# A nanobody on the face of a four-helix bundle

The target was a four-helix bundle protein, and the nanobody covered a largely helical surface on it. There, an exposed leucine and phenylalanine lay among charged and polar side chains. All structures and binding effects described here were computed rather than measured, and may be mistaken.

Target sequence: MPFPFEKLDVYHRALSLVDEANKLSLTLKNNVPFSMLDQMNRAALSVPLNISEGCGRWGAKDHIHFFRISRGLVFELVPLIQILQKGGFINSITYQKIYGDLQAIAQMFTGLINSLERKLPVHAT

Starting nanobody: QVQLVESGGGLVQAGGSLRLSCAASGSIVRTYILGWYRQAPGKERELVAAITSGGSEIYADSVKGRFTISRDNAKNTVYLQMNSLKPEDTAVYYCNFQKPGGVGRGRSGYEYWGKGTPVTVSS

Here is the predicted structure of the unmutated complex.
């Protein structure tokens, strides 16, 4: 029987994002400071970990909280890849793919958050 | 502190095989990014193979189908099986472990490099 978070499309997209960040960091290791690559990898890894953290707690309020944390980590990755593109470390095709993936994942979190918020009682906030 | 020690390099004829080992002095955690790099004389170091923190395997195009990366967490060891070796594979091979920083605290990660093991593939 799979864990509840394994049923979420956004969780699997987040796992793919981790692989993409790792692949990028491995190819850029000679040219980009380790601290920036580490920040990118740390932010990417934290996305699925916060999804699972939220699912391990009881209550829709906790789910919303951790989905918001996960979305914030996706937002953190945007300036990092923009810095890499502006510095010439990644080409436009690679940039556009990663940017699109980040945008899609953020939209998935927004949809999940809105759906859960609609299910909360008005005076339970 | 993690120390990395490579072994298994040497001289081999084209078409031959070698298995490189990288032994770590500490536990290999599943979320570590594990990699093999190589540096030929006069060239920049390049990625050969890696295992991502998600467990996916990555290979440089020049080695796909010939090289296999693996790990044995019980022995704290990462391997690179190199088959169908070519003279172009001649290089010093380095292993690299990368520990991601801490979740939710902003703690920096760190990386460790081995000292390298030379591989020479003769015609």
């Amino acid at each position: 029987m799979p864990f509840p978070f394994e049923k979420l499309d956004v969780y699997h997209r987040a796992l793919s994002l981790v692989d993409e960040a790792n692949k990028l960091s491995l190819t850029l290791k000679n040219n980009v400071p380790f601290s920036m690559l580490d920040q990118m990898n740390r932010a990417a890894l934290s996305v699925p970990l916060n999804i699972s953290e939220g699912c391990g707690r009881w209550g829709a309020k906790d789910h919303i909280h951790f989905f918001r944390i996960s979305r914030g980590l996706v937002f953190e990755l945007v300036p990092l890849i923009q810095i890499l593109q502006k510095g010439g470390f990644i080409n436009s095709i690679t940039y556009q793919k990663i940017y699109g993936d980040l945008q899609a994942i953020a939209q998935m979190f927004t949809g999940l958050i809105n759906s859960l918020e609609r299910k909360l009682p008005v005076h339970a906030t | 502190q993690v120390q990395l020690v490579e072994s298994g390099g040497g001289l081999v004829q084209a078409g031959g095989s070698l298995r490189l080992s990288c032994a770590a002095s500490g536990s290999i955690v599943r979320t570590y990014i594990l990699g093999w790099y190589r540096q030929a004389p006069g060239k920049e170091r390049e990625l050969v193979a890696a295992i991502t923190s998600g467990g996916s395997e990555i290979y440089a195009d020049s080695v796909k189908g010939r090289f296999t990366i693996s790990r044995d967490n019980a022995k704290n060891t990462v391997y690179l099986q190199m088959n169908s070796l070519k003279p172009e594979d001649t290089a010093v091979y380095y292993c690299n472990f990368q520990k991601p920083g801490g979740v939710g605290r902003g703690r920096s990660g760190y990386e460790y490099w081995g000292k390298g093991t030379p591989v020479t593939v003769s015609s």

Numbering runs sequentially along each chain, without an antibody scheme. The binder's CDR1 and CDR2 loops met the target from Asp19 to Leu26, its framework covered Leu26, Lys29 and Asn30, and CDR3 reached from Lys29 to Ser46. Each step mutated the best design so far, called the reference, and was compared with it.

## CDR3 along the target helix

The first step combined Gln98→Tyr, Pro100→Tyr and Gly104→Pro, and was predicted to stabilize the complex. Gln98 had hydrogen-bonded to the target's Lys29 and rested on Phe34. Tyr98 gave up that bond, kept Phe34, and both packed against and hydrogen-bonded to Asp38 and Asn41. Pro100 had only grazed the target, whereas Tyr100 bonded to Asn22 and lay against Asn41 and Leu45. Pro104 reached Leu73, where glycine had held no lasting contact.

Tyrosine's ring and hydroxyl plausibly suited this mixed surface, although no mutation could be credited individually. All three entered the reference.

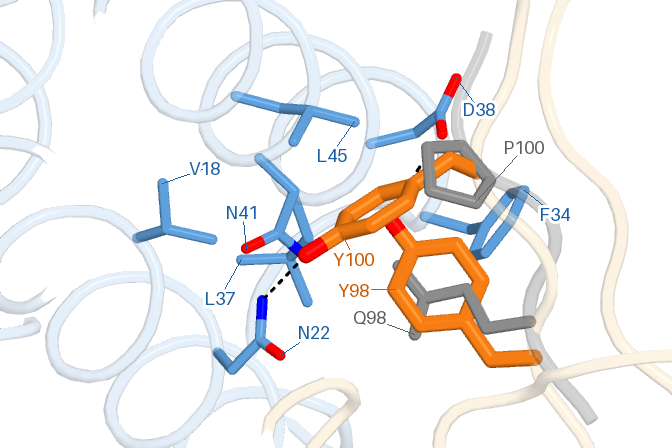
Gln98→Tyr and Pro100→Tyr near target Asn22, Phe34, Asp38, Asn41 and Leu45, with old side chains gray, new ones orange and target residues blue. Dashes in these pictures mark polar contacts in a single prediction; some don't hold up in repeat predictions, and the text doesn't count them.

## Small binder residues facing Leu26 and Asp38

Ala50→Met, in CDR2, was predicted to destabilize the complex greatly. Alanine's methyl group had touched the target's Leu26, but the mutant could not be placed reliably on the target. Methionine, though also hydrophobic, may have been too long for the space.

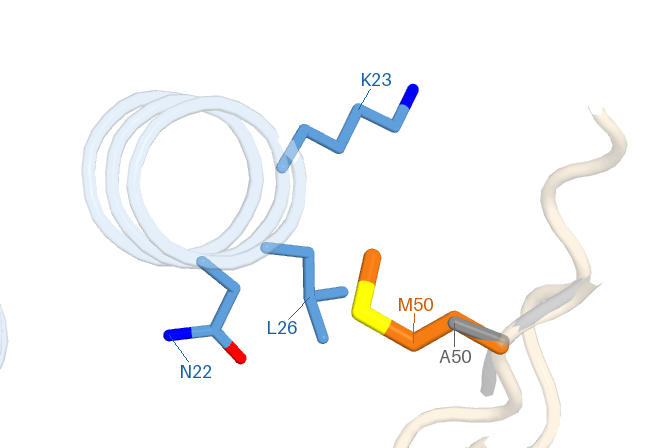
Ala50→Met, overlaid on the reference pose, near target Asn22, Lys23 and Leu26.

Gly109→Asn, in CDR3, brought a large predicted destabilization. The glycine backbone had hydrogen-bonded to the target's Asp38, and with asparagine the binding pose became uncertain. Glycine allows close approaches and backbone angles that other residues tolerate poorly, and either might have mattered.

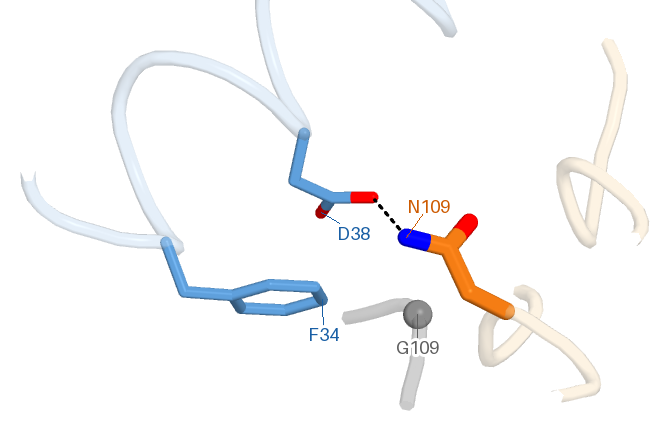
Gly109→Asn beside target Phe34 and Asp38.

With Ala50→Ser, the complex was predicted to be far less stable. No dependable pose remained, although serine is scarcely larger than alanine. Its hydroxyl may have been poorly accommodated against the target's Leu26. Together with methionine, this suggested a need for something both small and nonpolar.

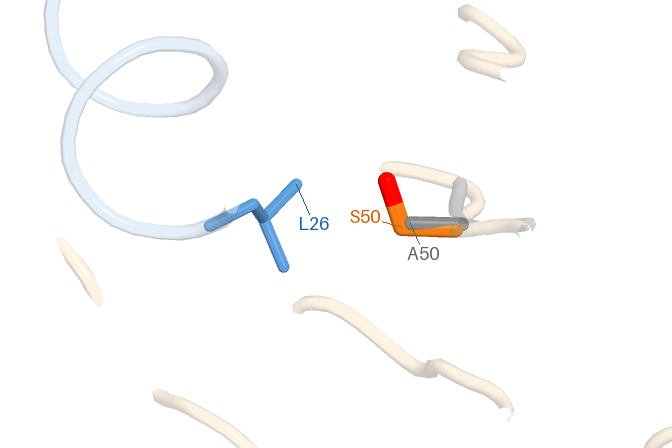
Ala50→Ser, overlaid on the reference pose, beside target Leu26.

The step Gly109→Leu was predicted to destabilize the complex severely. The model no longer settled on a pose. Since a polar and a hydrophobic replacement had fared alike, the backbone bond to the target's Asp38 probably depended on having no side chain here. The reference kept both Ala50 and Gly109.

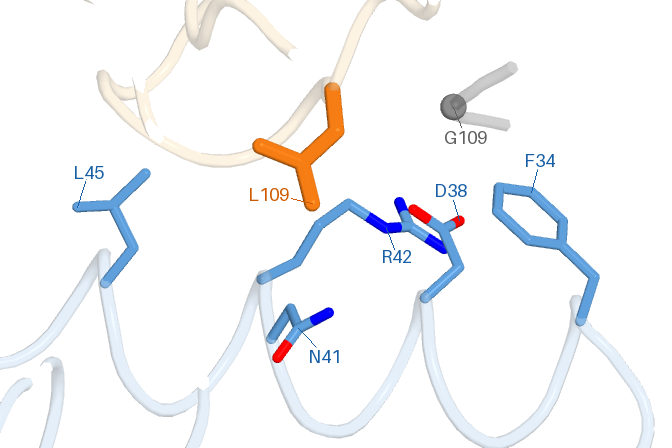
Gly109→Leu near target Phe34, Asp38, Asn41, Arg42 and Leu45.

## The rim beside Phe34

Tyr110→Leu, in CDR3, was predicted to stabilize the complex. Both side chains merely brushed the target's Phe34, and two hydrogen bonds disappeared elsewhere, from binder Tyr98 to Asn41 and from the Gly101 backbone to Asp38. The contacts did not explain the gain. Leu110 was carried forward.

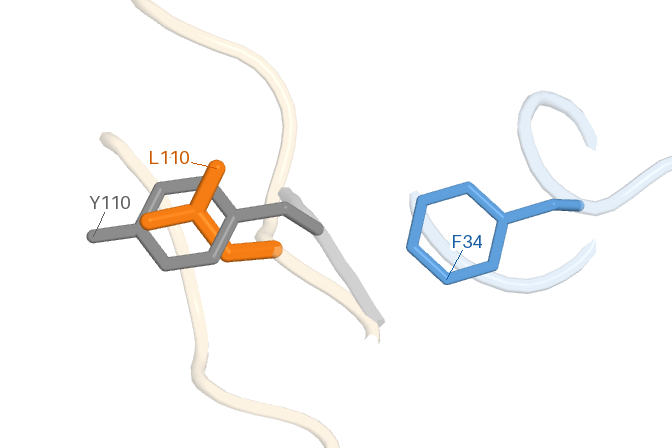
Tyr110→Leu beside target Phe34.

## CDR2 against Asp19, Asn22 and Lys23

Together, Ser56→Arg, Gly101→Pro and Leu110→Phe were predicted to destabilize the complex sharply, and were discarded. Ser56 had hydrogen-bonded to the target's Asp19, while the other two residues had made only glancing contacts. The mutant had no trustworthy pose. Arginine can pair with aspartate, but might have been crowded here or repelled by the target's Lys23. Proline could equally have distorted CDR3, so the cause remained open.

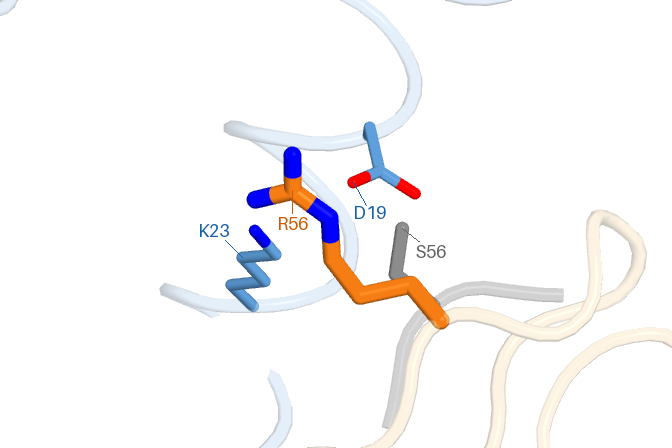
Ser56→Arg, overlaid on the reference pose, near target Asp19 and Lys23.

For Ser53→Arg, the prediction was a far less stable complex. Ser53 had gripped the target's Asn22 through both its backbone and its hydroxyl, and the mutant's position on the target was unresolved. A long, charged side chain probably could not reproduce that short-range pairing, so serine stayed.

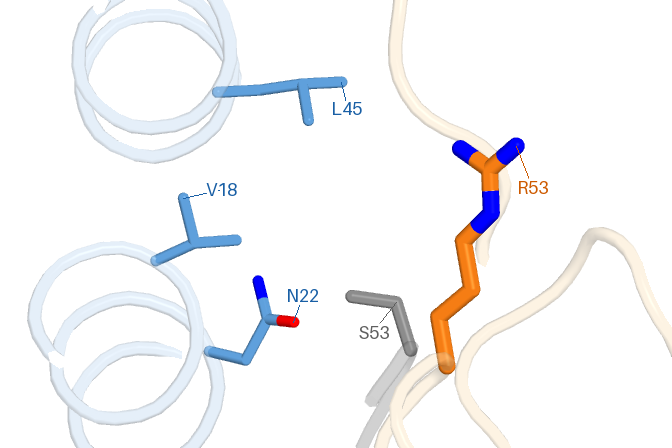
Ser53→Arg near target Val18, Asn22 and Leu45.

Ile58→Gly was predicted to destabilize the complex heavily. Isoleucine had leaned on the target's Lys23, whose side chain offers a hydrocarbon stretch below its charged tip. No convincing pose emerged with glycine, which removed that packing surface and may have loosened the binder's strand. Ile58 was retained.

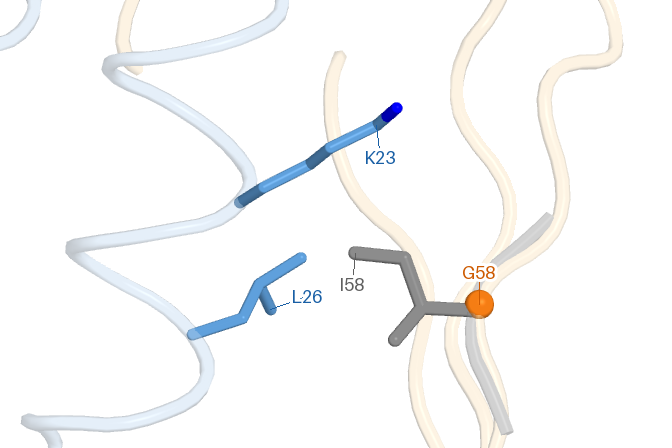
Ile58→Gly, overlaid on the reference pose, near target Lys23 and Leu26.

## The CDR3 tip near Leu73

Pro104→Gln was predicted to destabilize the complex, though less drastically. In the reference, Pro104 packed against the target's Ser46 and Leu73 and made a backbone hydrogen bond to Arg42. Glutamine held no lasting contact, and binder Tyr100 and Gly102 lost their interactions with Arg42. The two hydrogen bonds lost with Leu110 returned, but did not compensate. Proline, which was kept, probably supplied both a compact nonpolar surface and a restrained loop.

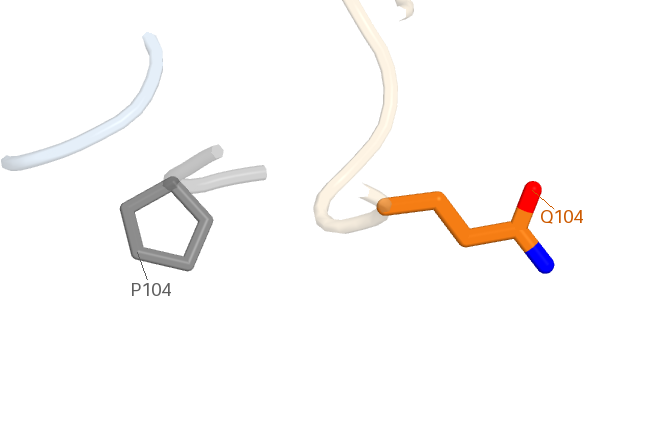
Pro104→Gln, with the old binder overlaid on the new pose and no target residue near enough to draw.

## Around Asp19 and Leu26

A step joining Ser56→Tyr, Ile58→Leu and Gly102→Ser was predicted to destabilize the complex greatly. The original residues had bonded to the target's Asp19, packed against Lys23 and made a backbone bond to Arg42, respectively. The mutant could not be positioned with confidence. Tyrosine's bulk or leucine's different branching might have disturbed the fit, as might a side chain at 102. The reference was unchanged.

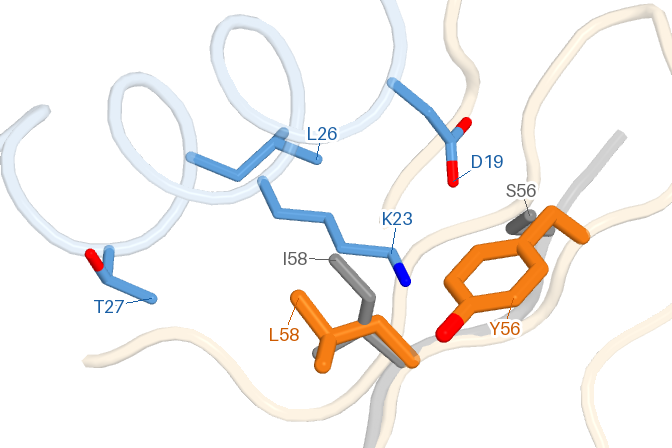
Ser56→Tyr and Ile58→Leu, overlaid on the reference pose, near target Asp19, Lys23, Leu26 and Thr27.

Ile33→Asn, Thr52→Tyr and Arg107→Val together gave a large predicted destabilization, and none was adopted. Ile33, in CDR1, had covered the target's Asn22 and Leu26. Thr52 had bonded to Asp19 while nestling against Asn22 and Lys23, and Arg107 had only skimmed Arg42. No reliable pose was found. Lost hydrophobic cover and crowding by tyrosine were both plausible, but could not be separated.

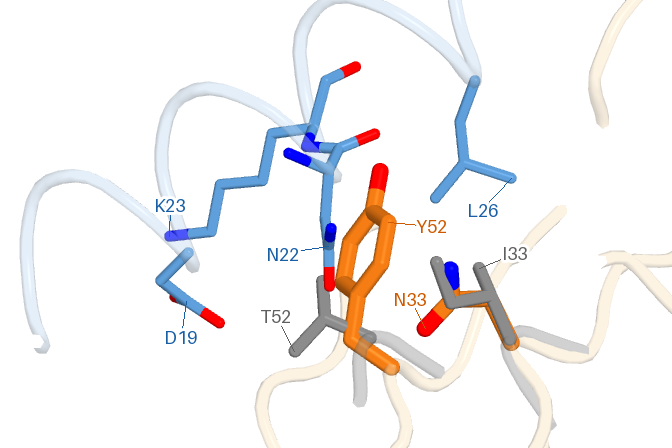
Thr52→Tyr and Ile33→Asn, overlaid on the reference pose, near target Asp19, Asn22, Lys23 and Leu26.

## The CDR3 tip at Arg42

Val103→Pro was predicted to stabilize the complex. Valine had packed against the target's Leu45, whereas proline accepted a backbone hydrogen bond from Arg42, and binder Gly102 lost its own bond to that residue. Neighbouring Pro104 gained packing against Arg42 and Ala43. Consecutive prolines may have held the loop in a shape that fitted the helix. This design became the reference.

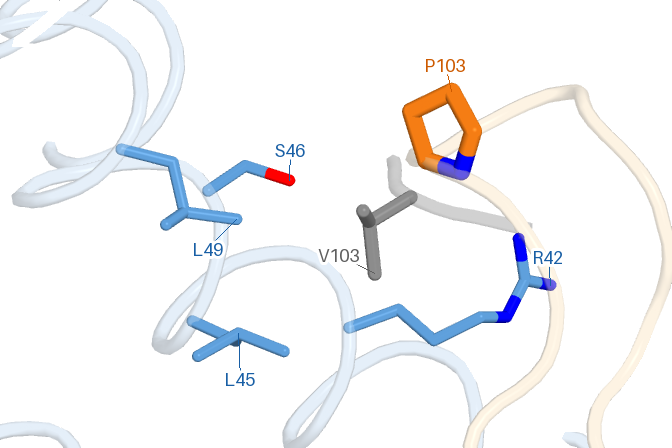
Val103→Pro near target Arg42, Leu45, Ser46 and Leu49.

## CDR1 and CDR2 over Asn22

Ile33→Gln was predicted to destabilize the complex strongly, and was dropped. Glutamine still touched the target's Asn22 and Leu26 and added a hydrogen bond to Ser25, while framework Arg45 lost a bond to the target's Asn30. The new bond probably did not repay the cost of putting a polar amide against leucine.

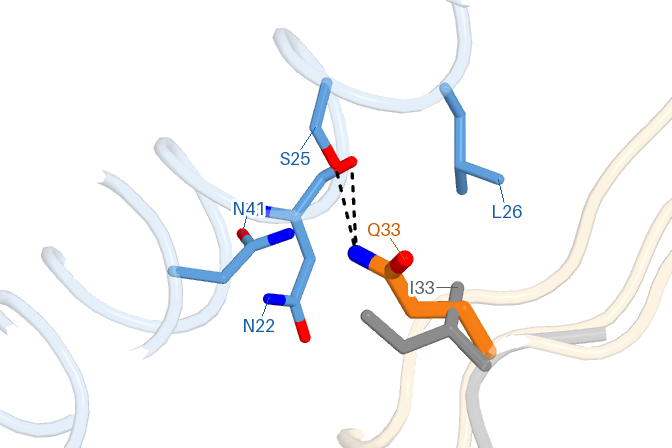
Ile33→Gln near target Asn22, Ser25, Leu26 and Asn41.

With Thr52→Ile, Ile58→Met and Ser108→Tyr, the complex was predicted to be much less stable. Thr52 had bonded to the target's Asp19, Ile58 had covered Lys23 and Leu26, and Ser108 had lightly touched Asp38 and Arg42. The mutant's pose was indeterminate. Isoleucine lacks threonine's hydroxyl, a plausible cost, but the other mutations could also have contributed. The reference stood.

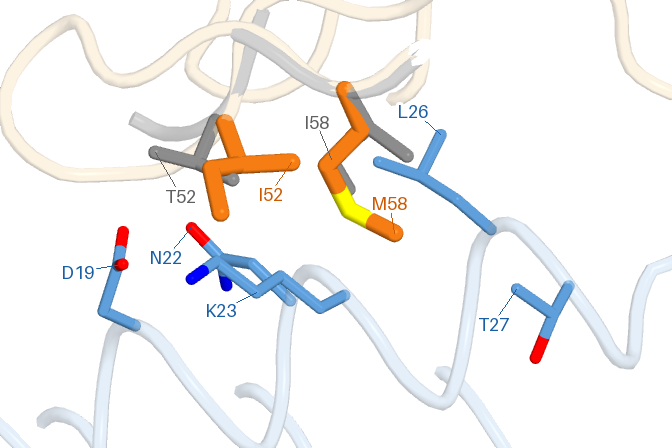
Thr52→Ile and Ile58→Met, overlaid on the reference pose, near target Asp19, Asn22, Lys23, Leu26 and Thr27.

## The whole interface

The best design carried Gln98→Tyr, Pro100→Tyr, Val103→Pro, Gly104→Pro and Tyr110→Leu, all in CDR3. It had a confidently modelled interface and was predicted to form a far more stable complex than the starting nanobody.

Final nanobody: QVQLVESGGGLVQAGGSLRLSCAASGSIVRTYILGWYRQAPGKERELVAAITSGGSEIYADSVKGRFTISRDNAKNTVYLQMNSLKPEDTAVYYCNFYKYGGPPRGRSGLEYWGKGTPVTVSS

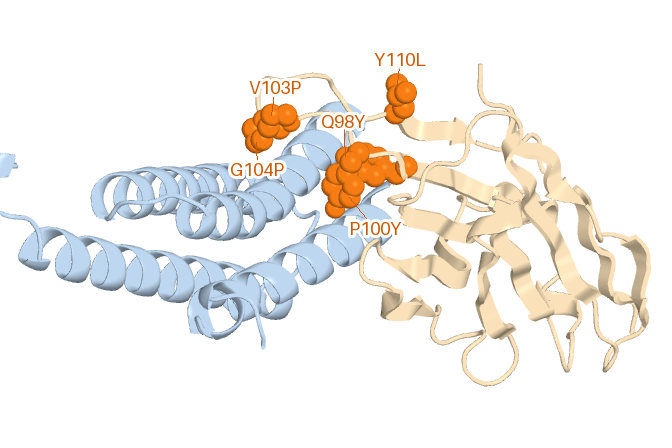
The final complex, with the target pale blue, the binder pale orange and side chains that differ from the start as orange spheres.

The predictions favored nonpolar cover around the target's Leu26, with isoleucine at binder positions 33 and 58 and a small alanine at 50. Short hydroxyl side chains suited Asn22 and Asp19, namely Ser53, Thr52 and Ser56, although the latter two were changed only in combinations. Binder Tyr37, Arg45, Leu47, Glu111 and Trp113 held the region from Leu26 to Phe34, including a Glu111 salt bridge to Lys29, but were never varied.

In CDR3, the predictions favored tyrosines at 98 and 100, introduced together, and prolines at 103 and 104 against the target's Arg42 and its surroundings. Position 109 was best left as glycine beside Asp38, and leucine was preferred to tyrosine at 110. They argued against polar groups at 33 or 50, added bulk at 50 or 53, removing the side chain at 58, glutamine at 104, and adding a side chain at 109.